# Mutating a minibinder against the START domain of ceramide transfer protein

The target was the START domain of human ceramide transfer protein, which carries ceramide between membranes. Its binding site combined a largely nonpolar patch of β-strands, a helix bearing both hydrophobic and charged side chains, and loops containing tryptophan and proline.

Target sequence: DVHRFSSQVEEMVQNHMTYSLQDVGGDANWQLVVEEGEMKVYRREVEENGIVLDPLKATHAVKGVTGHEVCNYFWNVDVRNDWETTIENFHVVETLADNAIIIYQTHKRVWPASQRDVLYLSVIRKIPALTENDPETWIVCNFSVDHDSAPLNNRCVRAKINVAMICQTLVSPPEGNQEISRDNILCKITYVANVNPGGWAPASVLRAVAKREYPKFLKRFTSYVQEKTA

Starting binder, a helical protein of 83 residues: MFKMFIEELADQSDDNPLYLLFRAGYSFARATLSRDDDERRRLRREERRFASKLNDEDLEIYNQARRDFRESGRYREFLDAFR

Modelled complex:
Amino acid sequence: DVHRFSSQVEEMVQNHMTYSLQDVGGDANWQLVVEEGEMKVYRREVEENGIVLDPLKATHAVKGVTGHEVCNYFWNVDVRNDWETTIENFHVVETLADNAIIIYQTHKRVWPASQRDVLYLSVIRKIPALTENDPETWIVCNFSVDHDSAPLNNRCVRAKINVAMICQTLVSPPEGNQEISRDNILCKITYVANVNPGGWAPASVLRAVAKREYPKFLKRFTSYVQEKTA
Amino acid sequence: MFKMFIEELADQSDDNPLYLLFRAGYSFARATLSRDDDERRRLRREERRFASKLNDEDLEIYNQARRDFRESGRYREFLDAFR
């Protein structure tokens, strides 16, 4: 299904498949900042004109759910408010295809801070295995775009994002003649986030927020998927 | 789906260390730029009130944030972004 963003979507998805899935082991630029069970959160310290833009990557292994299920719940706007805690309002600005939408959202307002909004394309894709020894991958990409229906001149500060939830499912066959159940599946997650919040803040605070809040988000969301699919 | 500092301030209570960090830093930046002695004194009291509630780890984060402010000089940018 071809639309005016099809080339940009393909480029974005392929970049994530190429660079975001790379193993961070031995890469000195990726700092492990949280390890909690199977969940590992890494960051690279990156600043542009003094603005902290630290890329964030997390890996996790979640029992009892498939990559398709995780990506479906991450993409599906109908359940967004069940697990998302910081959004004030959102709506779909345009449906590009069955798997691709443009969303405008505002984030909860906190005095005295300026309210943030985000305008992004959200796409869900199944990526065929490159070889029969490679797993299939499900991916959701949420990346900032421009759209005439949400111009920059409102009272919000526009944040820019590039986020991906990348999932592969592993199946461990049960012993004997038992049928495969949820006890035999494991979802391997690679999550990446690049966020420009639209303003300057002290690096020490921004880094503390990321370290504390990304693990909470990942646990909340993955627990939500486990509960909904059990 | 992603985290920004400002969103975690929705819980505006003393139980939220991010709120305390924000309010201390906001008062610090405002006080630094203030030309009114009474306002500056009030803002310094406010800064101390919020900072005093931080545990040792968060106070260390805050002290580094004060250094980040001083080294960058970007008080106005912070206030504008979080105004």

All structures, and all effects of mutations on binding, were computed rather than measured. Each mutant was built from and compared with the current lead, the best design up to that point.

## 1. Q12W/F69V/A81D/F82M

Q12W/F69V/A81D/F82M was predicted to be unfavorable for binding and was dropped. In binder helix 4, the smaller V69 still touched target W200 but no longer reached P202. The binder's D81 gained a salt bridge to target R116 while leaving G199, and M82 exchanged packing against target A201 for P112. W12 kept the glutamine's partners. Poorer coverage of the target's G199–P202 loop may have mattered, but no single mutation could be blamed.

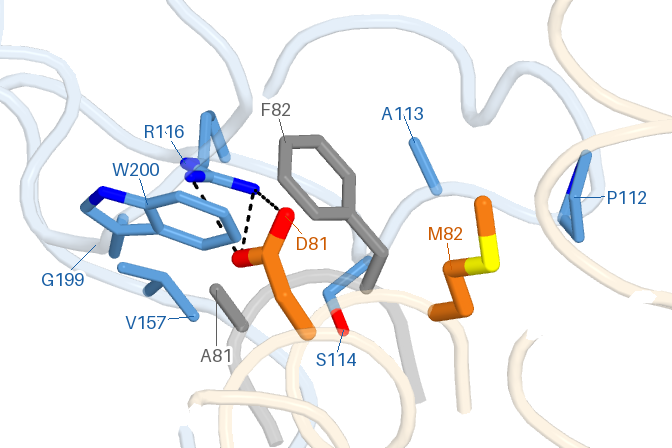
A81D and F82M near target P112, A113, S114 and R116, with old side chains gray, new ones orange and target residues blue. Only one of the repeated predictions is pictured each time, with dashes for its possible hydrogen bonds; the description keeps to bonds found in a majority of the models.

## 2. A81L

When A81L was put into the binder, predicted affinity probably fell, so the starting design was retained. Like alanine, this helix 5 leucine lay against target G199, but its backbone hydrogen bonding moved from target R116 to S114. Contacts also shifted in binder helix 1, leaving no clear cause.

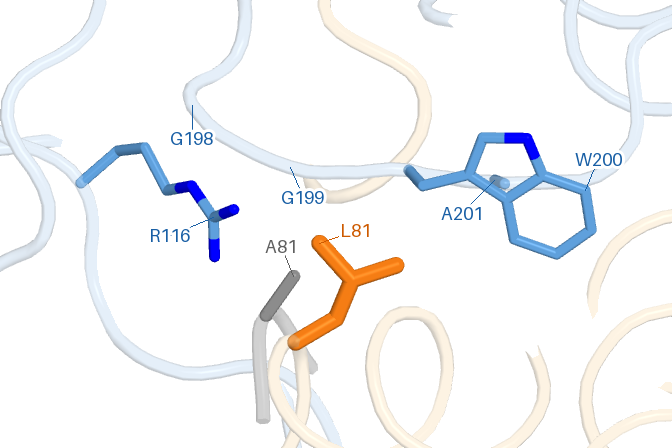
A81L beside target R116, G199 and W200.

## 3. K3F

The K3F mutant was expected to bind about as strongly as the current lead and was not kept. In helix 1, the lysine had rested against target E213, Y214 and F217. The phenylalanine instead occupied the patch formed by target H107, V118, I161 and V195, while binder F2 moved from there to the lysine's former place. One aromatic ring apparently stood in for another.

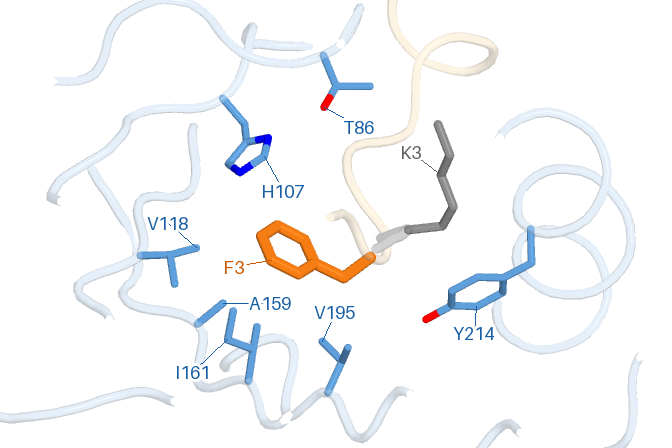
K3F among target H107, V118, I161, V195 and Y214.

## 4. E8A

The predicted binding of E8A was judged better, and this mutant became the current lead. The helix 1 glutamate had placed a negative charge close to target E213. Alanine still touched E213 and also met the nonpolar target V209, so relief of charge repulsion was the likely benefit. Nearby binder residues rearranged too: K3 formed a salt bridge with target E84, and M4 now lay against target E213, Y214 and F217.

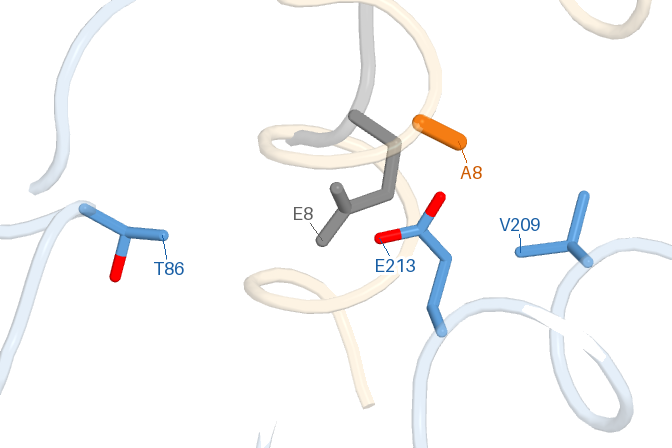
E8A near target V209 and E213.

## 5. M4Y/E7V/R23Q/I61N

M4Y/E7V/R23Q/I61N was computed to be highly unfavorable for binding and was discarded. Binder Y4 hydrogen-bonded to target Y191 but lost methionine's packing against E213 and F217. V7 gave up a hydrogen bond to target T85 and a salt bridge to R220. Q23 bonded to the backbone of target W111, a residue the arginine had leaned against. In helix 4, N61 lost isoleucine's packing against target S204, V205 and A208. Reduced contact along the target helix was a plausible cause, although the mutations were not tested separately.

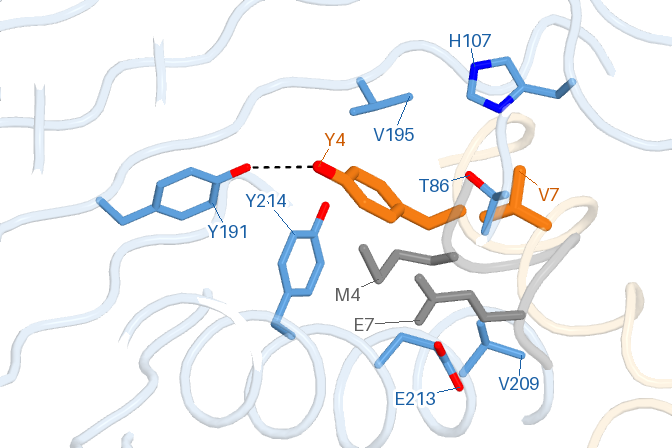
E7V and M4Y with target T86, H107, Y191, E213 and Y214.

## 6. A10Q

With A10Q in the binder, modelled affinity held, and the current lead stayed. The helix 1 alanine had only grazed target V110, whereas glutamine reached the backbone of target T85 with a hydrogen bond. Such bonds often add little, because both partners must give up bonds to water.

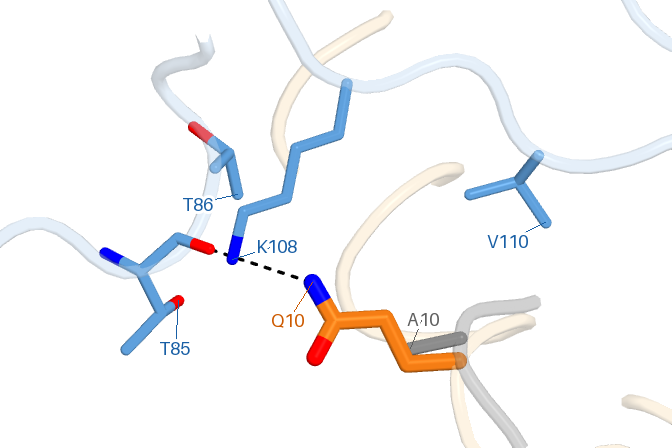
A10Q near target T85, T86 and V110.

## 7. M1Y

The M1Y mutant was predicted to bind more weakly than the current lead and was set aside. The N-terminal methionine had made only glancing contact with target V195 and Y214. Tyrosine settled against target V195, L206 and V209 and hydrogen-bonded to the L206 backbone. However, binder M4 lost target F217, and binder A8 lost target V209. The bulky ring may have gained its contacts at the expense of the fit of helix 1.

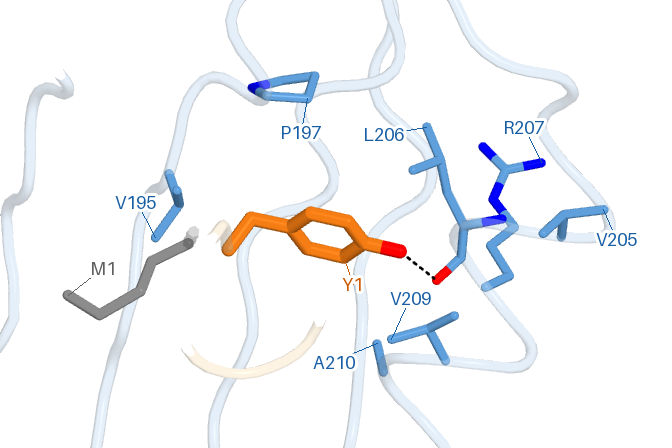
M1Y beside target V195, L206 and V209.

## 8. E7R

Compared with the current lead, E7R was judged slightly better in predicted binding and was carried forward. The helix 1 glutamate had formed a salt bridge with target R220 but also sat near the acidic E84 and E213. Arginine gave up that bridge, preserved the contacts with target T85 and T86, and lay along E213 and F217. A positive charge probably suited these acidic neighbors, with the lost bridge perhaps limiting the gain.

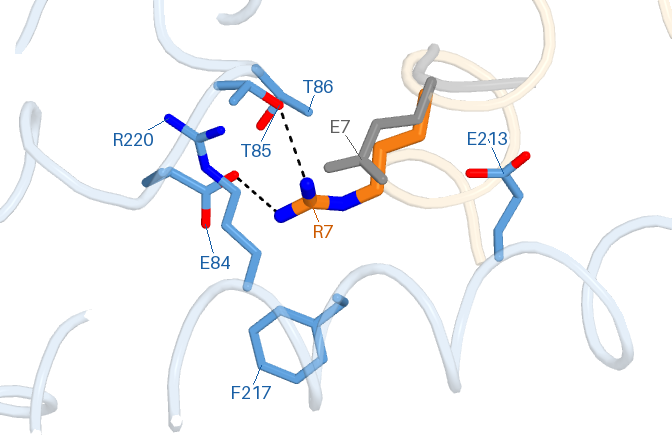
E7R among target E84, T85, E213, F217 and R220.

## 9. F5L/A10Q/D68E/A81L

F5L/A10Q/D68E/A81L was slightly favorable for predicted binding, and all four mutations entered the current lead. Binder L5 touched target V209, whereas phenylalanine had touched V110 and A113. Q10 again bonded to the target T85 backbone. In helix 4, the longer E68 left target W200, kept the bond to the A203 backbone and added hydrogen bonding to S204. L81 retained alanine's contacts and also reached target A201.

On earlier leads, A10Q alone had been predicted to be neutral and A81L probably harmful. The gain could therefore have come from F5L, D68E or the changed context.

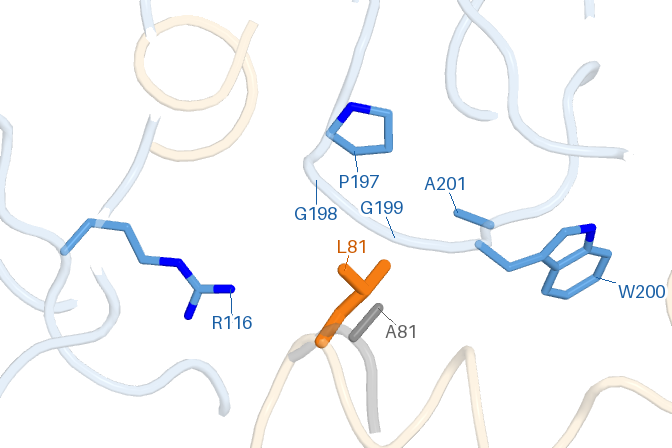
A81L with target R116, G199 and A201.

## 10. F2H/K3L/A8G/L18V

When F2H/K3L/A8G/L18V was introduced, computed affinity stayed about level, and the set was not adopted. Binder H2 left the target strands for V195, while L3 lost the salt bridge to target E84 but reached I161. G8 only brushed target E213, and V18 in helix 2 retained only V209 among leucine's partners on the target helix. L3 may have partly replaced F2 on the strands, but the contacts did not fully explain this tolerance.

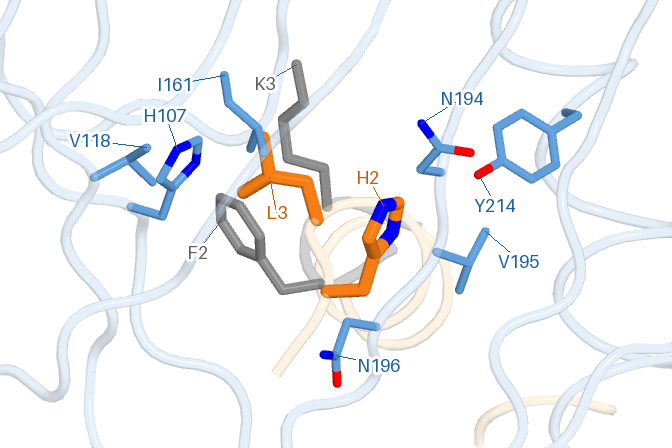
F2H and K3L near target H107, I161 and V195.

## 11. K3L/R7Y/Q12R/F50Y

The K3L/R7Y/Q12R/F50Y mutant was modelled as binding more weakly than the current lead and was dropped. In that lead, binder K3 and R7 formed salt bridges with target E84 and E213, respectively. Both were lost, as L3 lay against the target strands and Y7 hydrogen-bonded to E84. R12 touched target W111 without glutamine's bond to its backbone, and binder position 50 made no consistent contact before or after. Since K3L had been tolerated in mutant 10, suspicion fell on the other changes, or on removing both positive charges together.

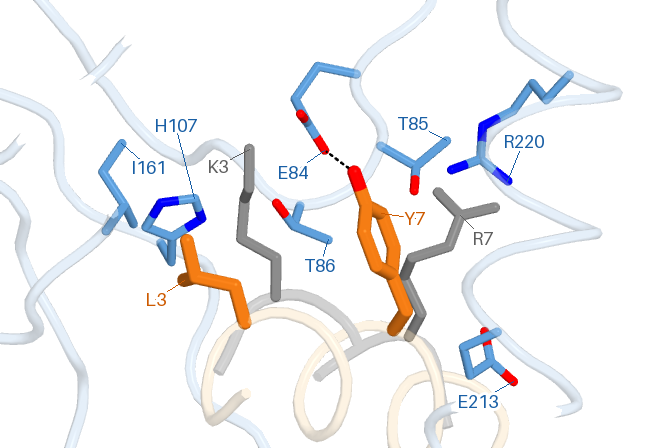
R7Y and K3L with target E84, H107, I161 and E213.

## 12. R83F

The predicted binding of R83F was judged equivalent to that of the current lead, which was retained. The C-terminal arginine had scarcely reached target S114 and V157, whereas phenylalanine rested against W111 and P112. Any benefit may have been offset at the other terminus, where binder M1 lost target N196, L206 and V209.

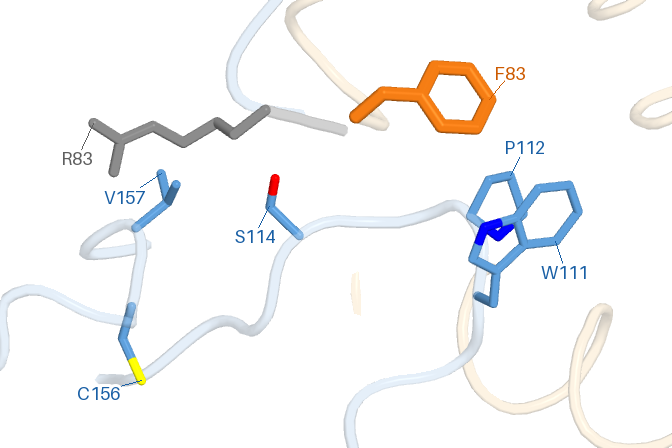
R83F near target W111, P112, S114 and V157.

## 13. F2H/A8G/S27A/E47D

F2H/A8G/S27A/E47D was predicted to be neutral for binding and was not kept. This time binder H2 stayed on the strands, losing target I161 but hydrogen-bonding to H107. G8 again made little contact, and binder positions 27 and 47 had no lasting target partners in either form. The repeated tolerance of glycine suggested that the absence of an acid at position 8 mattered more than alanine's packing.

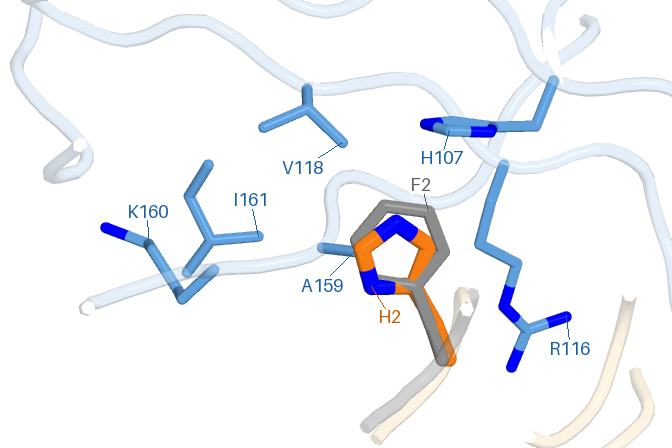
F2H among target H107, R116, V118, A159 and I161.

## 14. F2S/M4V/D58Y/F69L

With F2S/M4V/D58Y/F69L in place, expected affinity held, and the current lead was unchanged. Binder S2 left the strands for a backbone hydrogen bond with target P197, and V4 traded target F217 for V209. Y58 lost the salt bridge to target R212, while L69 preserved packing against W200 and P202. The contacts did not show why these losses cost so little.

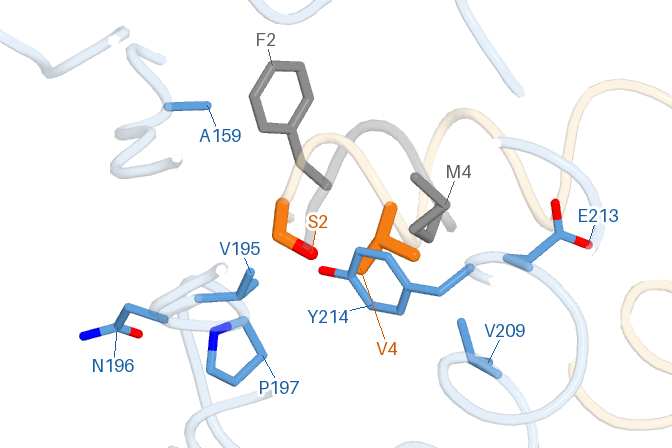
F2S and M4V near target P197, V209, E213 and Y214.

## The final design

The best design was mutant 9, which carried F5L/E7R/E8A/A10Q/D68E/A81L relative to the start and was predicted to bind far better, with a confidently modelled interface.

Final sequence: MFKMLIRALQDQSDDNPLYLLFRAGYSFARATLSRDDDERRRLRREERRFASKLNDEDLEIYNQARREFRESGRYREFLDLFR

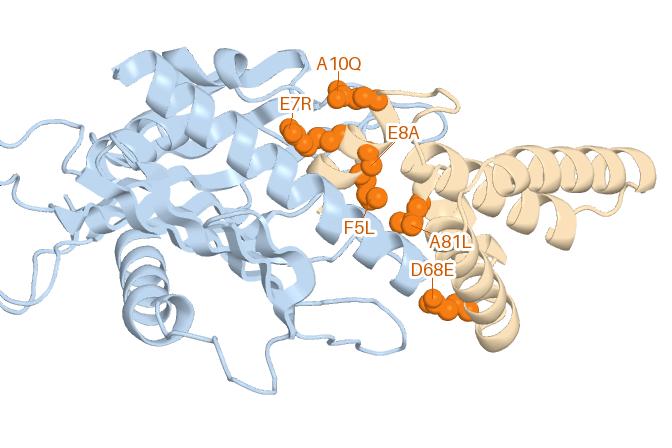
The final complex, with the target pale blue, the binder pale orange and side chains that differ from the start as orange spheres.

## What the target wants from a binder

The predictions most clearly favored matching the charge of binder helix 1 to target E84 and E213: a small, uncharged residue at position 8 and, more modestly, arginine at 7. Around these, binder F2 covered the target strands, while M4, L5, L18 and I61 supplied nonpolar packing along the target helix. Positions 2, 3, 4 and 18 tolerated some replacements, mostly tested in combination.

On the other side of the interface, the favored design covered the target's G199–P202 loop with hydrophobic residues at binder positions 69, 78 and 81, and offered hydrogen bonds to target A203 and S204 from E68. Leucine preserved the packing at 69, whereas valine fell short of target P202.

The predictions argued against an acid at binder position 8 and tyrosine at 1. Less certainly, because the evidence came from combined mutations, they disfavored tyrosine at 4, valine or tyrosine at 7, and asparagine at 61.